# Reading a nanobody interface on a salmonid pyrin domain

The binder covers a mostly helical surface of a pyrin domain-containing protein from Salmoninae. One stretch of that surface displays aromatic and aliphatic side chains alongside an arginine, while a second mixes acidic residues with valines and a proline. The binder is a nanobody (VHH), with three variable loops, CDR1 to CDR3, on a supporting framework.

Target sequence: MIIVVFHCLDVSRSYNAWIGILRRLLATLEELVTDELKMFQWFLNQNVLEGFSSIPSSRLENADRQDTVDKMVETYGPEGAVKISLEILRKMDQNNLAENLIICP

Starting nanobody: QVQLQESGGGLVQAGGSLRLSCATSTHISRSIVMAWFRQAPGKEREFVAVLIGGPDNTDYANSVKNRFTISRDNAKNTVYLQMNSLKPEDTAVYYCAALSLRDFIRGNIDDYNWGQGTQVTVSS

Folding the sequences together gives this model.
Amino acid sequence: MIIVVFHCLDVSRSYNAWIGILRRLLATLEELVTDELKMFQWFLNQNVLEGFSSIPSSRLENADRQDTVDKMVETYGPEGAVKISLEILRKMDQNNLAENLIICP
Amino acid sequence: QVQLQESGGGLVQAGGSLRLSCATSTHISRSIVMAWFRQAPGKEREFVAVLIGGPDNTDYANSVKNRFTISRDNAKNTVYLQMNSLKPEDTAVYYCAALSLRDFIRGNIDDYNWGQGTQVTVSS
Repeated sequence: MIIVVFHCLDVSRSYNAWIGILRRLLATLEELVTDELKMFQWFLNQNVLEGFSSIPSSRLENADRQDTVDKMVETYGPEGAVKISLEILRKMDQNNLAENLIICP
Repeated sequence: QVQLQESGGGLVQAGGSLRLSCATSTHISRSIVMAWFRQAPGKEREFVAVLIGGPDNTDYANSVKNRFTISRDNAKNTVYLQMNSLKPEDTAVYYCAALSLRDFIRGNIDDYNWGQGTQVTVSS
């Protein structure tokens, strides 16, 4: 699954594979309406995955989608940000968005 | 805007090693992406290595993987590119870039904050 995502991004780029992954993550969060973004951020404040620290509510105060991606990457790194986002989206029953995040167009 | 100065380039025999340095004018926070690119004559600037946040978040172009290592020394506000097992195809001007994560995600390399570059020439 992760190998498929990296392979597709390698084919499409003159840049590092992380650019493609992070662009897809941002595009995915842009599909969330305001209430859904707030729920996504609420899950980031919770301990939703073992081995991933939560992001305190103060760091997400007034955060837009780009800010949310920034905080996830600062906290978890590029691959960790994708992993926790997949888990959160599945917990939110956003399974189409989770699938779109990991599947090359 | 952060000012960048590359150094450490030069002429080296194939199989040799060089360490490039990129000194920054200000502290490099964990939110700043540091990258190395290179440009050979008549070619477009191509990705070499990237470092995001702490030292554990690094990645490389396939052509340099396992030969080059990007690292940083925050006390010196300096990023390094250790280049081992150099080949003539590594000959290029090497550029350091410092980016916000937002600029990195946009991916428009013409807009990146570039240093002046340092020439690396690998002879056979």

Residues are numbered sequentially along each chain, without an antibody numbering scheme. All structures and binding effects described here come from a prediction model, with nothing measured in the laboratory.

At the start, the nanobody's CDR3 lies across target W18, I19, L22 and R23 and reaches Q66, D67, D70 and V73. CDR2 meets target W18 and P78, CDR1 touches target E74, and framework F47 rests against target Y15. Each round makes substitutions in the working design, the best nanobody so far, and is judged against it.

## Round 1: F104Y and I109W

With F104Y and I109W, both in CDR3, predicted binding is about unchanged. F104 lies against target W18, I19 and L22, whereas the tyrosine contacts I19 and hydrogen bonds to the backbone of A17. I109 has no steady partner, but the tryptophan reaches target I19. The nanobody shifts, apparently trading one set of contacts for a comparable one, and the starting design is kept.

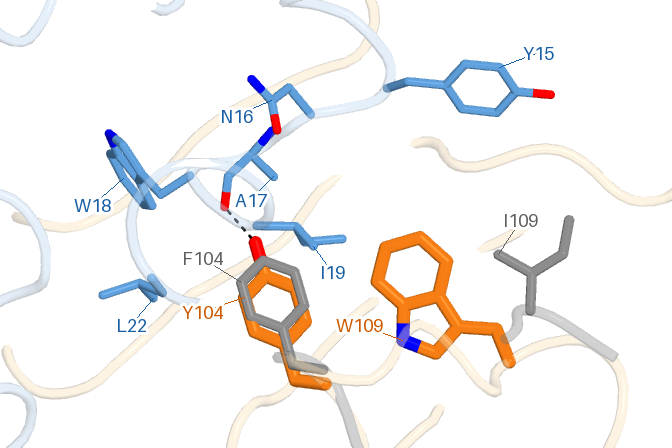
F104Y and I109W near target Y15, N16, A17, W18, I19 and L22, with old side chains gray, new ones orange and target residues blue. Only one of the repeated predictions is pictured each time, with dashes for its possible hydrogen bonds; only those that persist from model to model count as bonds in the text.

## Round 2: I109Y

The CDR3 substitution I109Y has a neutral predicted effect. Unlike the isoleucine, the tyrosine settles against target Y15, I19 and R23 and hydrogen bonds to R23. However, the nanobody's F104 loses target W18, and its I105 loses a backbone hydrogen bond to target R23. These losses may cancel the gains, and I109 stays.

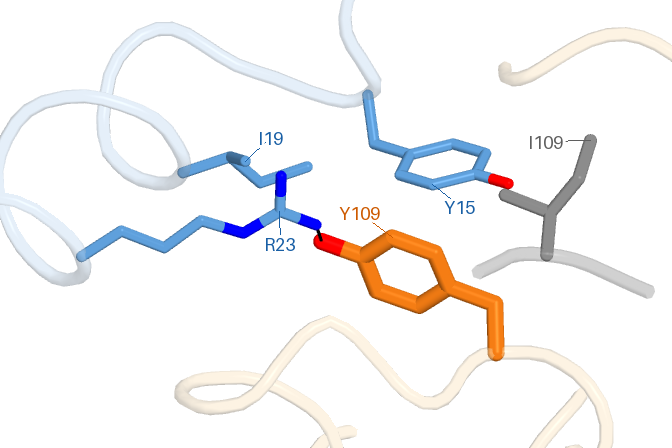
I109Y with target Y15, I19 and R23.

## Round 3: L101D

L101D, in CDR3, makes the nanobody far less likely to bind, by the model. The leucine rests against target D70 and V73, and with aspartate the model cannot place the nanobody reliably. A plausible reason is that a carboxylate offers little to a valine and is repelled by the target's aspartate. Leucine is retained.

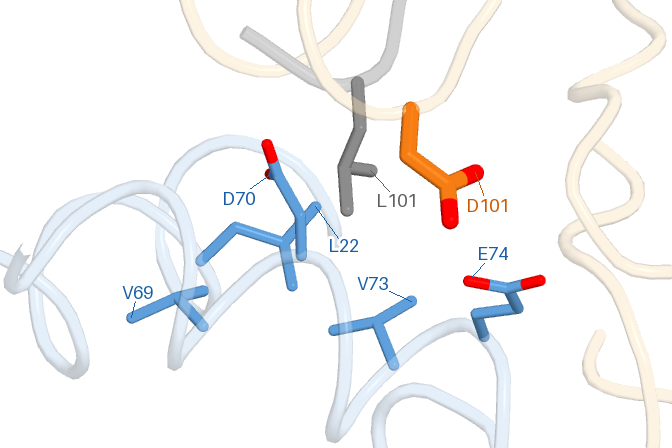
L101D with target L22, V69, D70, V73 and E74.

## Round 4: S31G

Changing CDR1 by S31G makes no real difference to the prediction. The serine contacts target E74, which the glycine only grazes. Elsewhere, the nanobody's N57 gains target G77 and its R102 loses a salt bridge to target D67. The serine's contact seems to contribute little, and the working design is unchanged.

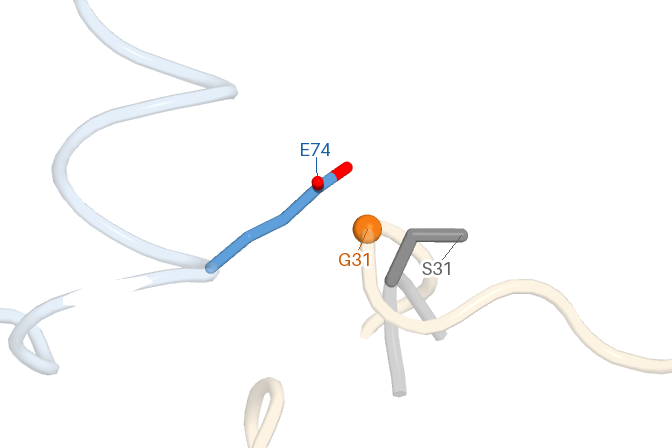
S31G beside target E74.

## Round 5: I52V

The predicted effect of I52V, in CDR2, is positive. Valine is one carbon smaller than isoleucine but keeps the same partners, target W18 and P78. The contacts change elsewhere: the nanobody's I32 gains target D70 and V73, and its L101 exchanges target V73 for L22, while its R102 and R106 lose polar links to target D67 and R23, respectively.

The smaller side chain may let neighboring loops settle more comfortably while preserving the nonpolar contact. I52V enters the working design.

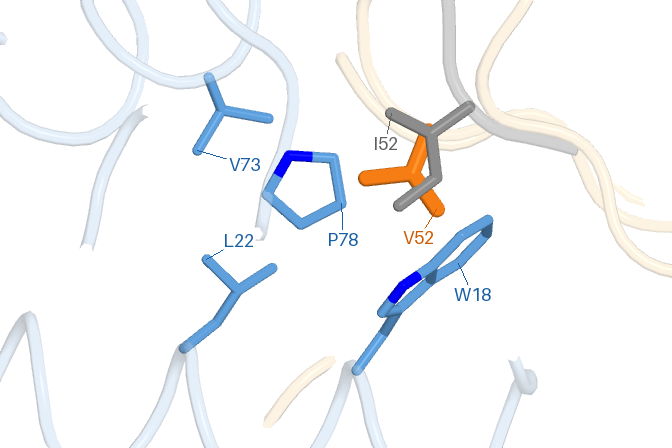
I52V with target W18, L22, V73 and P78.

## Round 6: T58M and R102S

Combining T58M in CDR2 with R102S in CDR3 has a negative predicted effect. Position 58 only brushes target W18, as either threonine or methionine. R102 lies along target Q66 and hydrogen bonds to it, while the short serine hardly reaches it. The nanobody's I32 also loses target D70 and V73. Lost reach at 102 is a reasonable explanation, but the two substitutions cannot be separated, and neither is kept.

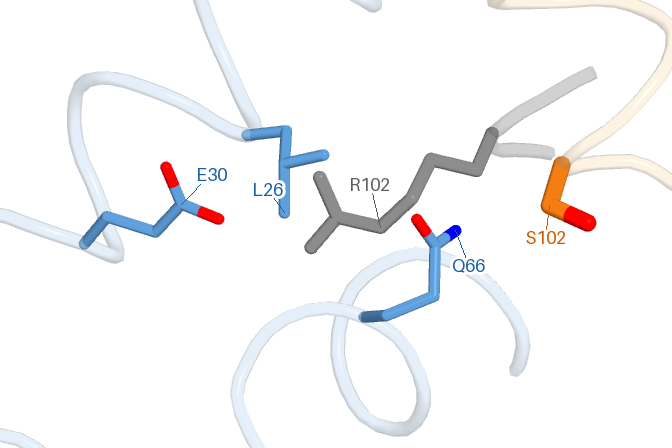
R102S with target L26, E30 and Q66.

## Round 7: I32M and L101V

I32M in CDR1 and L101V in CDR3 leave the nanobody about as likely to bind, by the model. The methionine gives up the isoleucine's contacts with target D70 and V73. The valine takes up those same partners, in place of the leucine's L22 and V69. The pose shifts, and the nanobody's R102 forms salt bridges with target D67 and D70.

A smaller hydrophobic residue thus appears tolerable at 101, at least in this pairing. The working design stays as it is.

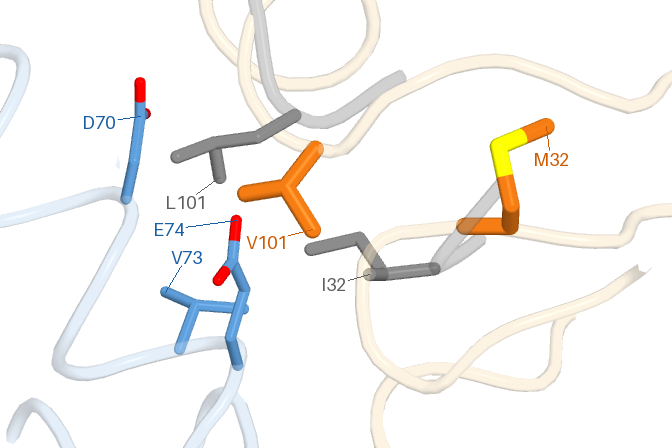
I32M and L101V with target D70, V73 and E74, the old binder laid onto the new pose.

## Round 8: L101N and R102Y

For the CDR3 pair L101N and R102Y, the predicted effect is strongly negative. Before the change, L101 contacts target L22 and V69, and R102 hydrogen bonds to target Q66. Afterward, the model finds no dependable placement. The result fits round 3 in suggesting that position 101 needs a nonpolar side chain, though replacing the flexible, charged arginine with a ring could also contribute. Both substitutions are dropped.

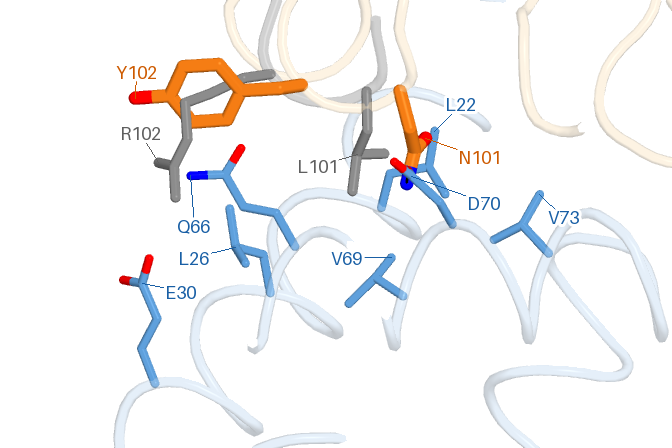
L101N and R102Y with target L22, L26, E30, Q66, V69, D70 and V73.

## Round 9: I105L

With I105L in CDR3, the model finds binding less likely. Both residues contact target L22 and R23 and make a backbone hydrogen bond to R23, but only isoleucine also reaches L26. Nearby, the nanobody's L101 loses target L22 and its F104 loses target W18. Because the two side chains are isomers, the difference probably lies in shape: branching close to the backbone may suit this spot. I105 remains.

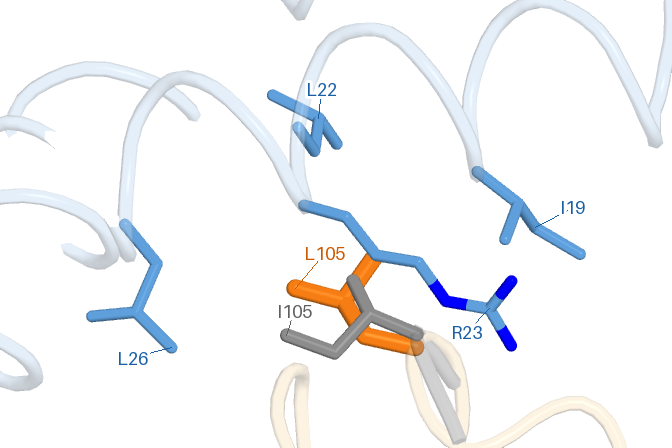
I105L with target I19, L22, R23 and L26.

## Round 10: G54T and F104Y

Together, G54T in CDR2 and F104Y in CDR3 make the nanobody more likely to bind, by the model. Position 54 skims target V73 and E74 before and after, with threonine also grazing T75. At 104, the ring keeps target Y15, I19 and L22, gives up W18 and adds a hydrogen bond to N16. The nanobody's D59 also gains a hydrogen bond to target N16, and framework F37 meets target Y15.

Tyrosine plausibly suits a place where a nonpolar patch borders a polar residue. Still, neither substitution is tested alone, and F104Y brings no gain in its round 1 pairing. Both are carried forward.

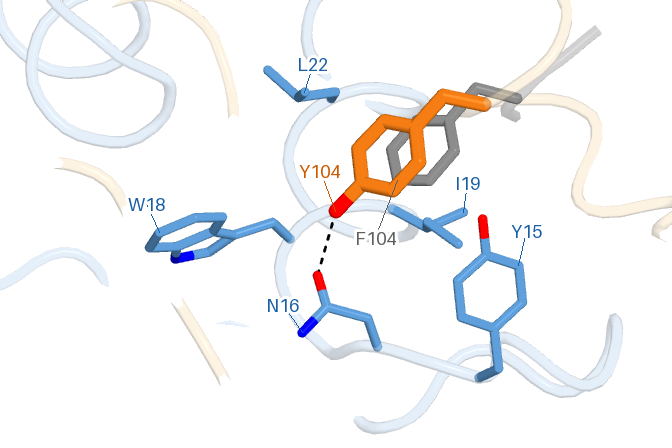
F104Y with target Y15, N16, W18, I19 and L22.

## Round 11: R30N

R30N, in CDR1, has essentially no predicted effect. Neither the arginine nor the asparagine makes steady contact with the target, which likely explains why the charge can be removed without consequence. The working design keeps R30.

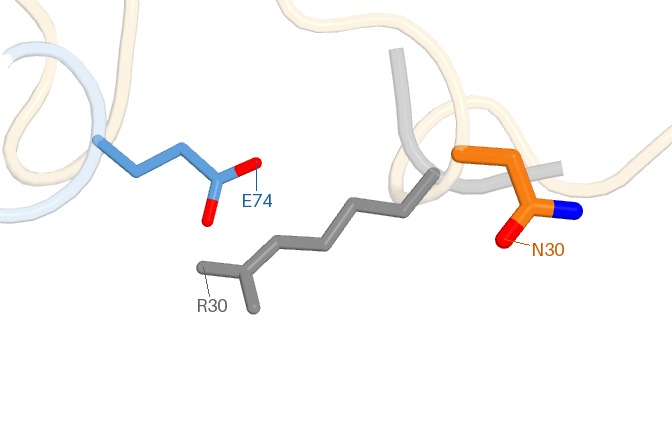
R30N and target E74.

## Round 12: N108L and D111K

The predicted effect is negative for N108L with D111K, both in CDR3. Neither position touches the target steadily, before or after, yet the pose moves. The nanobody's L101 slides from target V69 and D70 to E74, and its R102 gains salt bridges with target D67 and D70. Direct contacts do not explain the decline; a hydrophobic replacement and a charge reversal might alter the loop's shape. The pair is discarded.

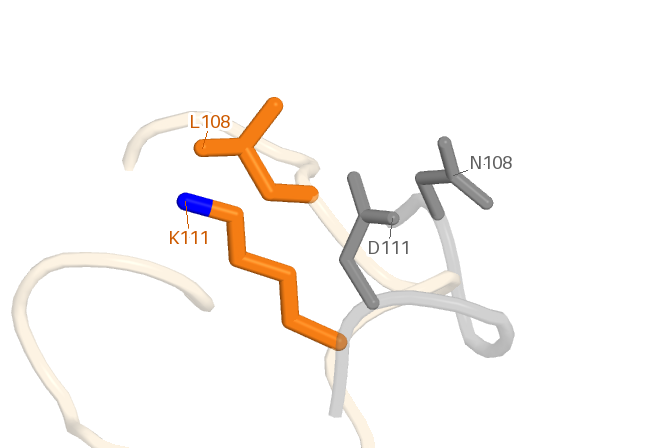
N108L and D111K, with no target residue close enough to be drawn.

## Round 13: S29D and R30N

S29D with R30N, in CDR1, lowers the modelled likelihood of binding. Position 29 stays out of steady contact, while position 30, previously unengaged, now touches target E74 and hydrogen bonds to its backbone. Elsewhere, the nanobody's D59 loses its hydrogen bond to target N16, and its L101 loses target V69.

Since R30N alone is neutral, suspicion falls on S29D or the combination. A more negative loop may be unwelcome near the target's acidic helix. Neither substitution is adopted.

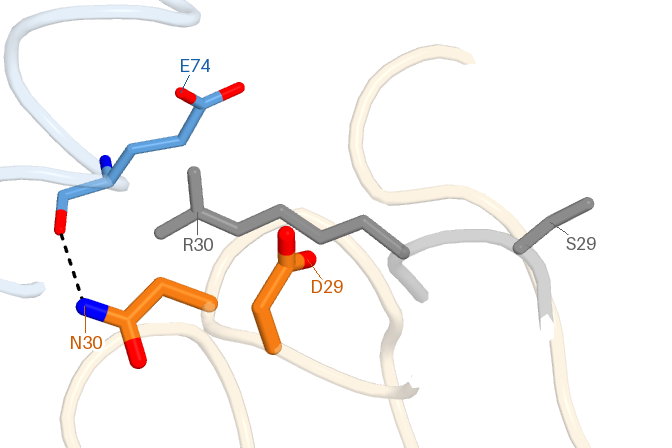
S29D and R30N with target E74, the old binder laid onto the new pose.

## Round 14: N57G

N57G, in CDR2, has a negative predicted effect. The asparagine lies against target W18 and P78, and glycine leaves only a glancing contact with them. The nanobody's T54 gains target G77, evidently without making up the difference. Even a polar side chain can provide useful packing, and glycine may also loosen the loop. N57 stays.

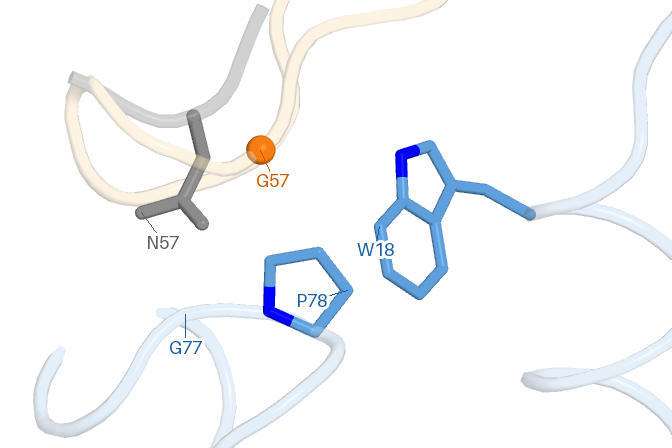
N57G with target W18, G77 and P78.

## Round 15: I109S

After I109S in CDR3, the nanobody is much less likely to bind, by the model. In the current working design, I109 rests against target Y15, whereas serine has no steady partner. Contacts from the nanobody's D59 to target N16 and its L101 to target V69 also disappear. Tryptophan and tyrosine are tolerated here in the starting design, so the position seems to need bulk and nonpolar surface. Isoleucine is kept.

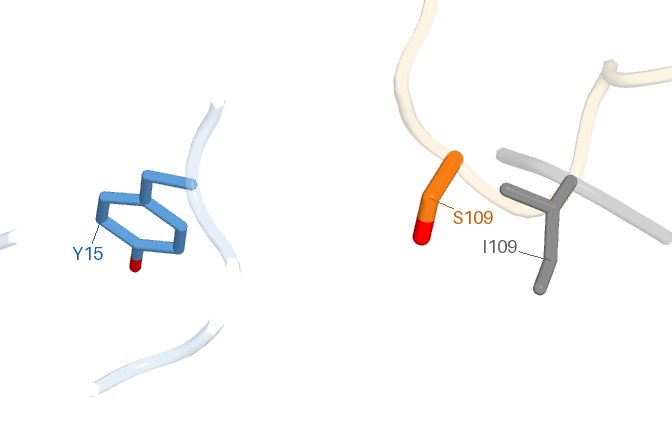
I109S beside target Y15.

## Round 16: N57L and R102S

Pairing N57L in CDR2 with R102S in CDR3 gives a large negative predicted effect. The nanobody adopts a different pose, in which position 57 contacts target Y15 and W18 instead of W18 and P78. The serine at 102 still touches target Q66, as the arginine does, and adds hydrogen bonds to D70. These new bonds belong to a less favored arrangement overall. R102S again appears in a weaker prediction, but its own share is unknown, and the pair is set aside.

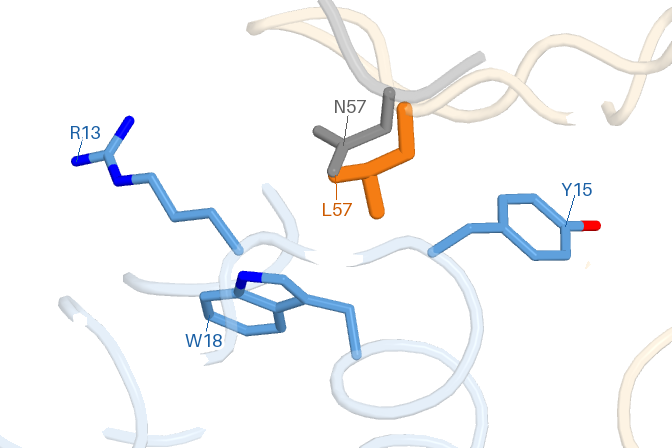
N57L with target R13, Y15 and W18, the old binder laid onto the new pose.

## Round 17: G107L and Y112L

The CDR3 substitutions G107L and Y112L make binding far less likely, by the model. G107 only grazes target Y15 and R23, while leucine there contacts I19 and makes a backbone hydrogen bond to R23. Y112 both touches and hydrogen bonds to target Y15, but its replacement has no steady contact. The nanobody's Y104 also loses target Y15. Weakened contact around Y15 may be the cause, as may the loss of a glycine that helps the loop turn. Neither substitution is kept.

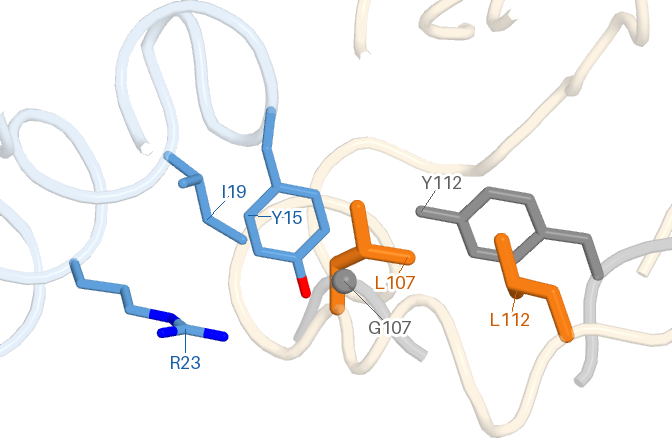
G107L and Y112L with target Y15, I19 and R23.

## The final design: I52V, G54T and F104Y

The best design overall is the one from round 10, carrying I52V, G54T and F104Y. It is predicted to be far more likely to bind than the starting nanobody, with moderate confidence in the modelled interface.

Final nanobody: QVQLQESGGGLVQAGGSLRLSCATSTHISRSIVMAWFRQAPGKEREFVAVLVGTPDNTDYANSVKNRFTISRDNAKNTVYLQMNSLKPEDTAVYYCAALSLRDYIRGNIDDYNWGQGTQVTVSS

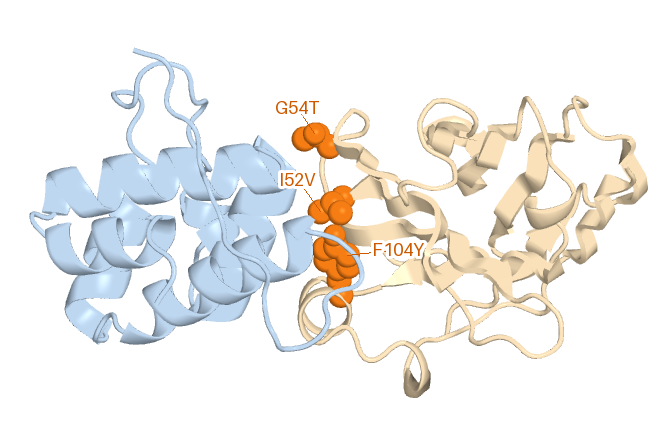
The final complex, with the target pale blue, the binder pale orange and side chains that differ from the start shown as orange spheres.

## What this target wants from a binder

The predictions favor aromatic and bulky nonpolar side chains around target Y15, supplied by the nanobody's F37, F47, Y104, I109 and Y112. Its Y104 also covers target I19 and L22 and joins D59 in hydrogen bonding to target N16.

At target L22 and R23, the model prefers isoleucine to leucine at nanobody position 105, and the backbones of I105 and R106 bond to R23. Against target W18 and P78, it favors a compact valine at 52 and asparagine at 57. Along target V69, D70 and V73, it favors a hydrophobic residue at 101, with R102 beside it reaching target Q66.

The predictions argue against aspartate at nanobody position 101, glycine at 57 and serine at 109. Paired substitutions suggest, less firmly, keeping R102, G107 and Y112 and avoiding extra negative charge in CDR1. New hydrogen bonds and salt bridges do not by themselves improve predicted binding, so judge each one by what happens to the packing around it.